# Editing a minibinder against a MafI family immunity protein

The binder covers a largely helical surface of a bacterial MafI family immunity protein, where glutamates surround exposed hydrophobic side chains. This 93-residue minibinder meets it with its first and fourth helices.

Target sequence: MTFDYRKLEEDLTQLLAAMTSLAPSEVSEVREFLAAGEYGVAFETLCGIIKEESKPVPKDVRRKIRELAERMKIDPTWWAGISNGE

Starting binder: DEERELVREFFREATEGVYEILERYEENGKLSEPEELLEKIETYAFKKLSKLYGDFSFRESFETPEERREKFLKLIIKRLKNIVKRFLRKNER

Here is the predicted structure of the unmutated complex.
Amino acid sequence: MTFDYRKLEEDLTQLLAAMTSLAPSEVSEVREFLAAGEYGVAFETLCGIIKEESKPVPKDVRRKIRELAERMKIDPTWWAGISNGE
Amino acid sequence: DEERELVREFFREATEGVYEILERYEENGKLSEPEELLEKIETYAFKKLSKLYGDFSFRESFETPEERREKFLKLIIKRLKNIVKRFLRKNER
């Protein structure tokens, strides 16, 4: 029963980098929660910004969002409403 | 753990509450008082956080409840204010 927060932080950092449409201030918002060790809140903040700004989400990023959300057991209300990145 | 789960539950509820407040203000067509709106959001966040930290009083931790509350308040309030600022910027034009 190993809980790997380092792996999670790395995956979230890569997800953040893959969202190239984020402004620097938006990236900083998510990174502040990552630095505080609030990984779930960081992920939820990213999902919130995507919805607030109607950011396009590429297909491979959408898959990563779902994968991470399931690993962290994030309520689907945060991520299921993210539309196709088409 | 239990503390992380409570933080996420609070964060979700607070975020949804902010979205609802913004939707109501937008429906009224009057977003002329940004300072009042930000103060309302701050008051809302303080109320919710006070309830949460009372629930945490039984946890053994190296950090004091006040230190944890301050860290959390700063990040959460900043996030909620950024939601408001983003919304207001979109509606300026």

Every structure and every verdict on binding here is computed, and none is measured. Each round edits the baseline, the best design so far, and only an improvement replaces it. Residues belong to the binder unless identified as the target's.

## Round 1: R4K, R12K, E66K

R4 hydrogen-bonds to the backbone of target G37, while R12 lies against target D75 and W78, forming a salt bridge with the aspartate. E66 has no stable contact. Carrying these edits, the binder is predicted to attach more firmly, and all three are kept.

K12 retains the packing without the bridge, and neither K4 nor K66 engages steadily. R89 gains a bridge to target E53 as R79 loses one to target E29. These shifts do not clearly explain the gain.

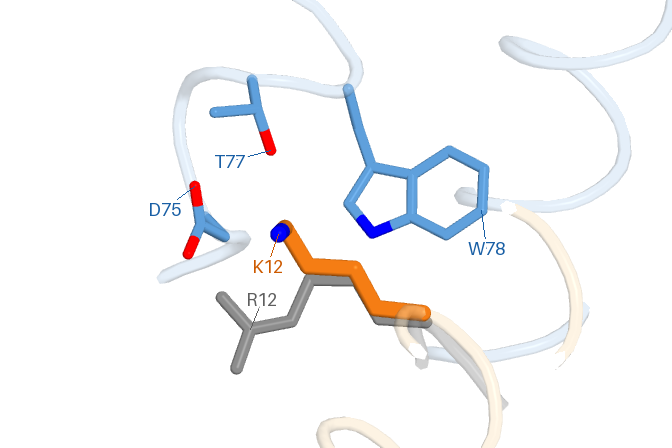
R12K beside target D75, T77 and W78, with the old side chain gray, the new one orange and target residues blue. In every panel, a dashed line is a polar contact in that particular model; the text follows the consensus of the predictions, so the two can differ.

## Round 2: V7I, G54E, F72V, K85R

V7 grazes target E38 and V41, F72 rests on target F33 and E38, and G54 and K85 lack lasting contacts. Benchmarked against the baseline, the variant ranks higher for predicted binding and replaces it.

I7 and V72 reach only target E38, and E54 and R85 stay unengaged. K12 now bridges to target D75, while R8 loses its backbone bond to target M72. A bulky ring at position 72 appears dispensable, though no single edit can be credited.

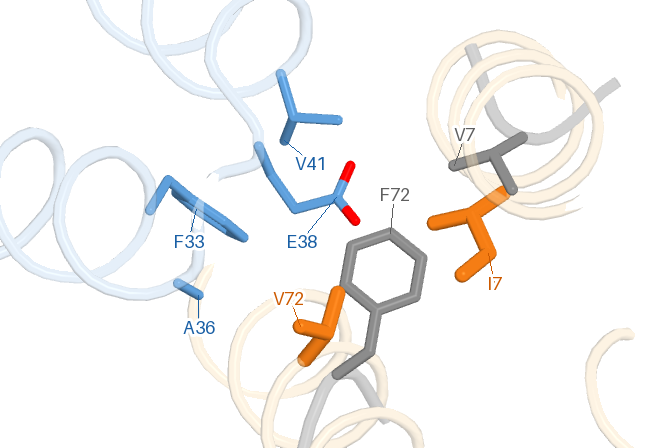
F72V and V7I with target F33, A36, E38 and V41.

## Round 3: R8F, K12L, R89H

The three original residues form salt bridges with target E44, D75 and E53, respectively. Against the baseline, the variant likely loses on binding.

F8 lies against target G40, V41 and I74, L12 meets target E44 and W78, and H89 makes no stable contact. Hydrophobic packing apparently fails to repay the lost charge pairs.

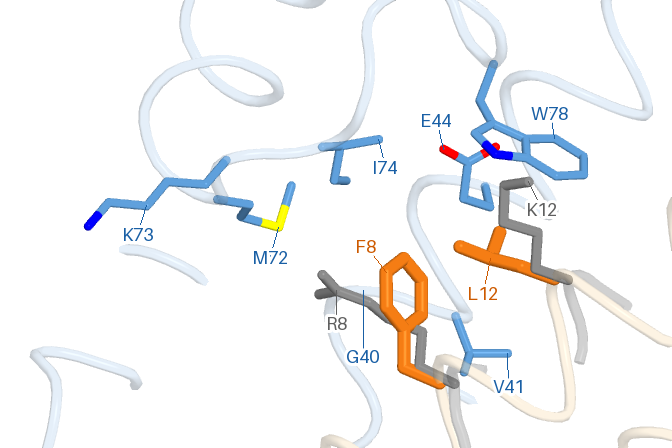
R8F and K12L near target G40, V41, E44, I74 and W78.

## Round 4: I77R, I83M, N91H

Only I83 touches the target steadily, at E52. With these edits, the binder is expected to attach less firmly.

M83 merely brushes that glutamate, R77 and H91 remain unengaged, and R8 leaves target G40. Flexible methionine may fill the space less snugly than branched isoleucine.

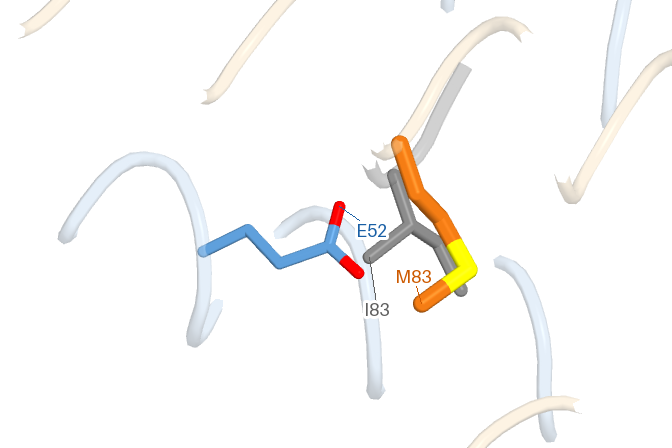
I83M beside target E52.

## Round 5: K4R, K12R

In the baseline, K4 bonds to the backbone of target G37 and pairs with target E38, while K12 contacts target D75 and W78. The variant ranks lower for predicted binding.

R4 only skims target Y5 and E38, and R12 retains only target W78. Charge is unchanged, so lysine's shape probably fits better at one or both positions.

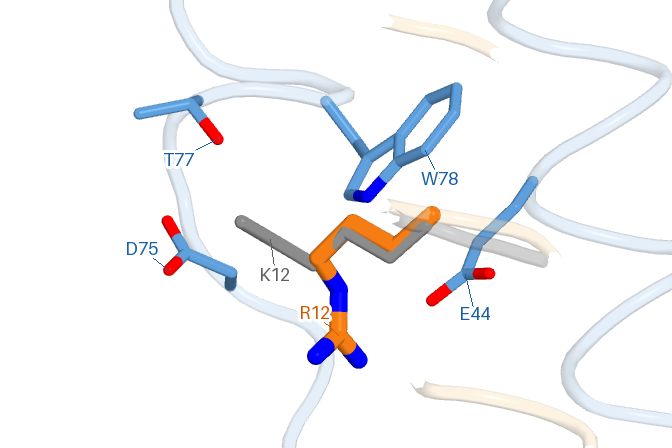
K12R with target E44, D75, T77 and W78.

## Round 6: K4E, F11M, L75S, R79H

K4 pairs with target E38, F11 covers target V41, E44 and W78, and L75 covers target E32 and F33. R79 lies across target F33 and T45 and bridges to target E52. Against the baseline, these edits likely lose heavily on binding.

E4 finds backbone hydrogen bonds but sits near the like-charged target E38, and M11 makes only glancing contacts. S75 and H79 hydrogen-bond to target E32 and E29, respectively. These bonds seem poor compensation for lost packing and salt bridges.

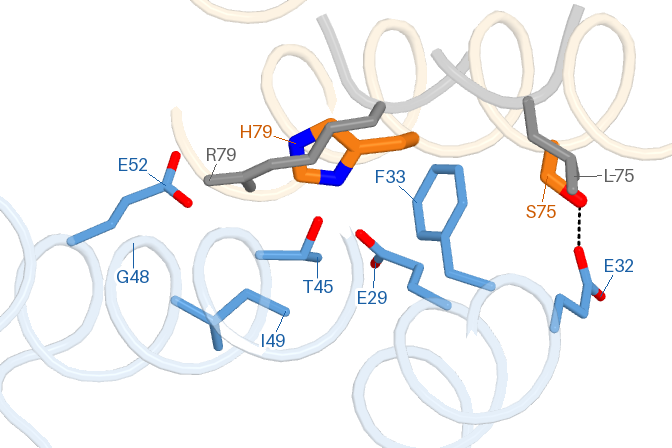
R79H and L75S near target E29, E32, F33, T45 and E52.

## Round 7: Y44F, A45G, I83M

Y44 and A45, in the binder's second helix, have no stable target contact, while I83 rests on target E52. Carrying the edits, the binder is predicted to attach less firmly.

Again M83 scarcely reaches target E52, and R8 leaves target G40. Glycine may also destabilize the second helix.

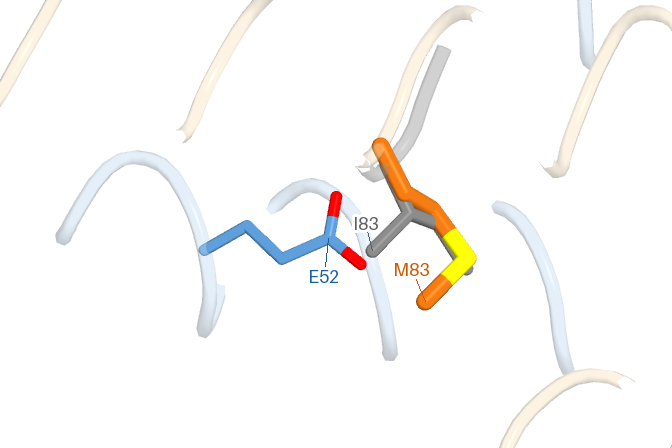
I83M next to target E52.

## Round 8: R8S, R79E, R86K, R89E

All four arginines pair with target glutamates: R8 with E44, R79 with E52, R86 with E26, E29, E52 and E53, and R89 with E53. Benchmarked against the baseline, the variant ranks far lower for predicted binding.

No reliable complex emerges, so the new contacts are unknown. Reversing two charges opposite an acidic surface plausibly causes repulsion.

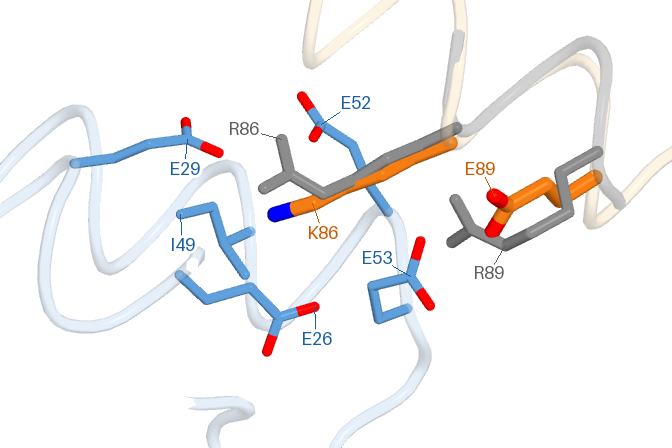
R86K and R89E, overlaid on the earlier design's pose, near target E26, E29, E52 and E53.

## Round 9: K4Y, R68V, L75V, R79S

K4 pairs with target E38, R68 bonds to the backbone of target A36, and L75 and R79 share target F33, with R79 also bridging to target E52. The variant likely loses on binding by a wide margin.

Y4 lies against target E38, V68 grazes target A36, and V75 keeps the leucine's partners. S79 bonds to target E29 but no longer reaches target T45 or E52. R86 also loses salt bridges, so weaker charge pairing is a probable cause.

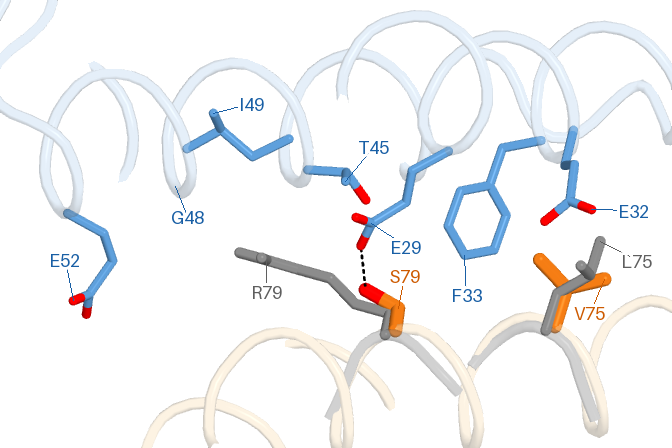
R79S and L75V with target E29, E32, F33, T45 and E52.

## Round 10: R68E, R89K

R68 bonds to the backbone of target A36, and R89 pairs with target E53. Carrying both edits, the binder is predicted to attach more firmly, and it becomes the baseline.

Neither new residue contacts the target steadily. K90 takes up target E53, and R86 exchanges its bridges to target E52 and E53 for a hydrogen bond to target S25. This rearrangement may help, but the contacts offer no clear explanation.

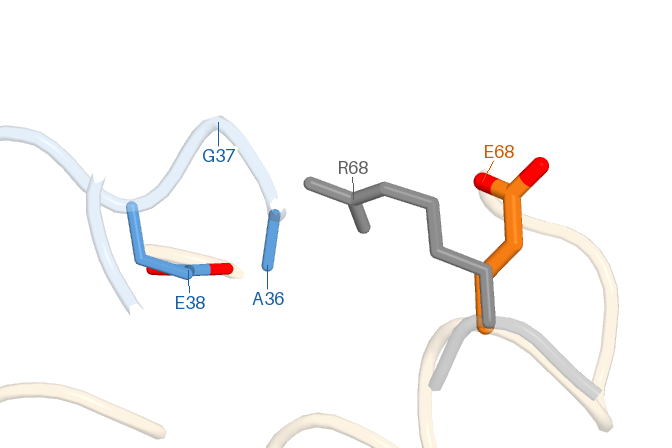
R68E near target A36, G37 and E38.

## Round 11: T15N, L75R, K78M, R86I

T15 rests on target W78, L75 covers target E32 and F33, K78 pairs with target E32, and R86 engages target S25, E26, E29 and E53. The variant ranks far below the baseline for predicted binding.

Its placement on the target is uncertain. The edits plausibly misplace chemistry both ways, putting hydrophobic groups opposite acids and more polar groups against aromatic rings.

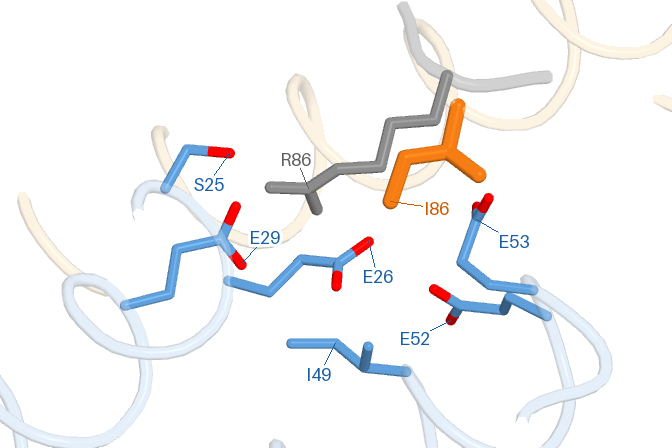
R86I, superimposed on the earlier design's pose, near target S25, E26, E29 and E53.

## Round 12: Y19K, L38R, F56L, I83M

Y19 and I83 both lie against target E52, the tyrosine adding a hydrogen bond. L38 and F56 lack stable contacts. Against the baseline, the variant likely loses on binding.

K19 finds no partner despite its complementary charge, M83 makes only slight contact, and R79 loses its bridge to target E29. A looser fit around target E52 may be responsible.

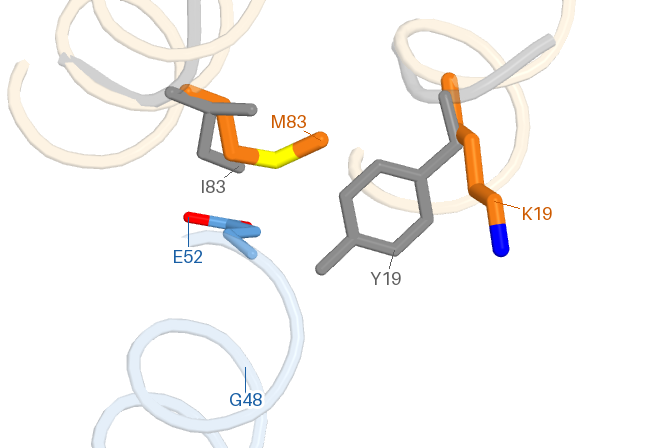
Y19K and I83M with target G48 and E52.

## Round 13: E5K, E68R, R69I

None of the original residues contacts the target steadily. With these edits, the binder is expected to attach less firmly.

R68 regains the backbone of target A36, and K4 and R8 add backbone bonds to target G37 and K73. The contacts therefore leave the loss unexplained.

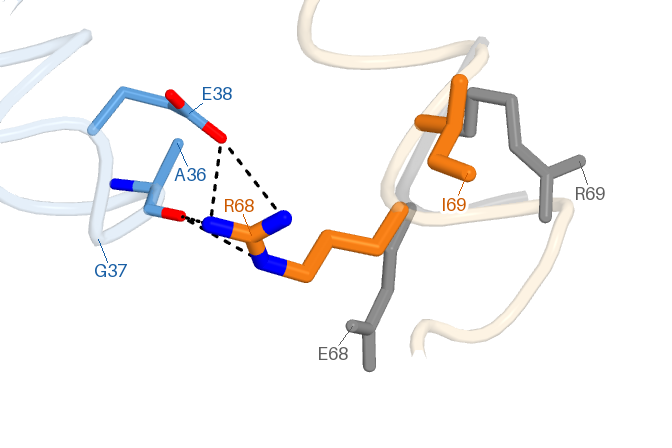
E68R near target A36, G37 and E38.

## Round 14: F56L, K89R

Neither F56 nor K89 has a lasting target contact. Benchmarked against the baseline, the variant ranks lower for predicted binding.

R89 brushes target E53, R86 switches from target S25 back to bridges with target E52 and E53, and K90 loses its bridge. This partly undoes the rearrangement of round 10, although F56L could instead disturb the binder's own packing.

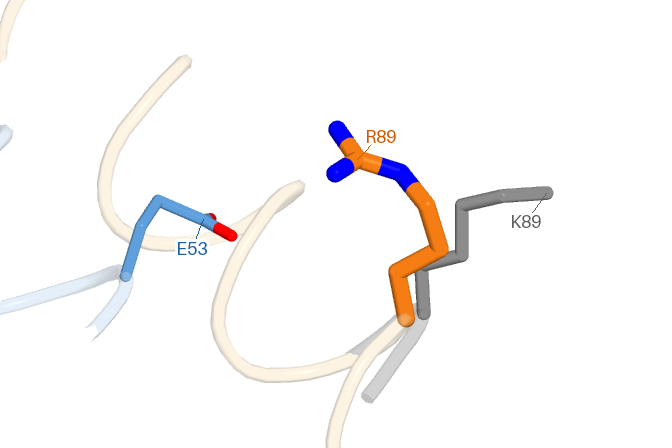
K89R beside target E53.

## Round 15: R8A, F11L, N82Y, K90F

R8 pairs with target E44, F11 covers target V41, E44, T45 and W78, N82 bonds to target E29, and K90 engages target E52 and E53. Against the baseline, the variant likely loses badly on binding.

The prediction yields no dependable arrangement. Removing positive charges at both ends of the interface while shrinking F11 may leave too little to orient the binder.

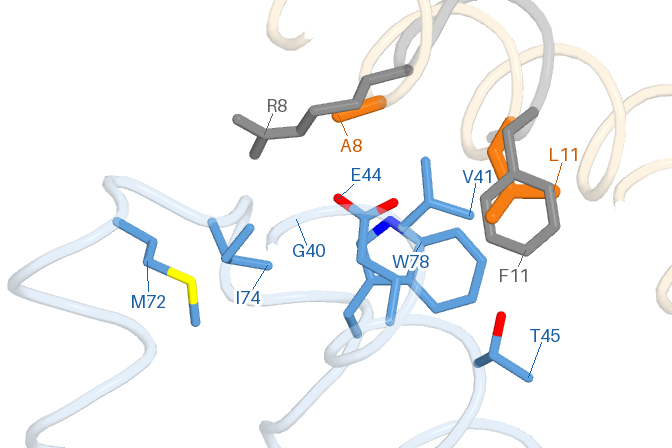
F11L and R8A, placed on the earlier design's pose, near target V41, E44, T45 and W78.

## Round 16: F11H, I76L, I83L, K90R

F11 covers the patch around target V41 and W78, I76 meets target F33, and I83 meets target E52. K90 bonds to the backbone of target E52 and pairs with target E53. Carrying these edits, the binder is predicted to attach about as firmly, so the baseline stands.

H11 keeps most of the packing and hydrogen-bonds to target E44, both leucines retain their partners, and R90 keeps only the backbone bond. Y19 leaves target E52, while K4 and R8 gain backbone bonds. Gains and losses seem to balance.

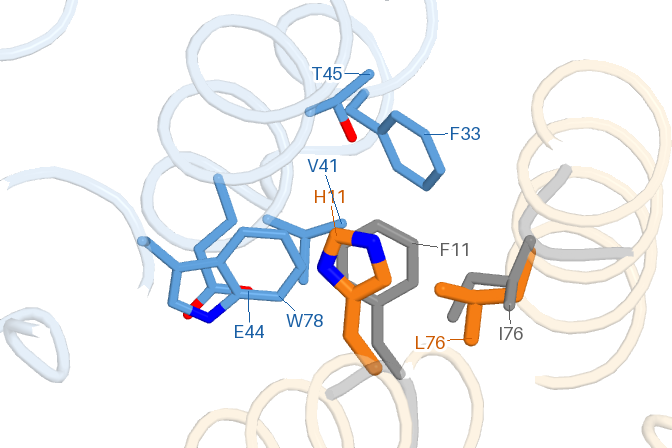
F11H and I76L with target F33, V41, E44, T45 and W78.

## Round 17: K4N, T15E, I76L, R79Q

K4 pairs with target E38, T15 rests on target W78, and I76 and R79 share target F33, with R79 also bridging to target E29 and E52. The variant ranks far below the baseline for predicted binding.

No trustworthy complex results. Since I76L appears tolerated in round 16, the likelier causes are the lost positive charges and the added acid.

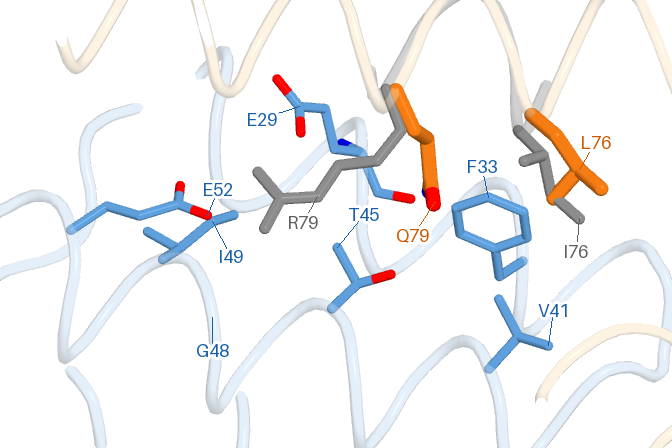
R79Q and I76L, overlaid on the earlier design's pose, near target E29, F33, T45 and E52.

## What the target asks of a binder

The best design is that of round 10, combining R4K, V7I, R12K, G54E, E66K, R68E, F72V, K85R and R89K. Its interface is modelled confidently, and its predicted binding far exceeds that of the start.

Final binder: DEEKELIREFFKEATEGVYEILERYEENGKLSEPEELLEKIETYAFKKLSKLYEDFSFRESFETPKEEREKVLKLIIKRLKNIVRRFLKKNER

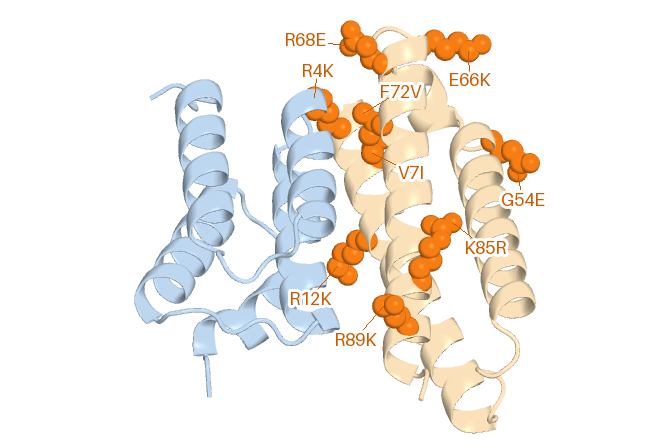
The final complex, with the target pale blue, the binder pale orange and side chains that differ from the start as orange spheres.

The predictions favor positive side chains placed to reach the target's glutamates: K4 for target E38, R8 for target E44, K78 for target E32, R86 for target E26 and E29, and K90 for target E53. R79 looks especially valuable, bridging target E29 and E52 while lying across target F33. Every variant replacing R79 or R86 fares far worse, though each carries other edits too.

Among these charges, the predictions favor close packing: a ring at position 11 over target V41 and W78, K12 and T15 beside that tryptophan, and branched hydrophobic residues the size of leucine at 75 and 76 on target F33. Around target E52 they favor Y19 with isoleucine, or perhaps leucine, at 83.

They disfavor acids facing the target's glutamates, trading salt bridges for hydrophobic contacts and, more tentatively, methionine at 83. Positive charge appears to help only where it fits, since the preferred design has glutamate at 68 and lysines in place of the arginines at 4, 12 and 89.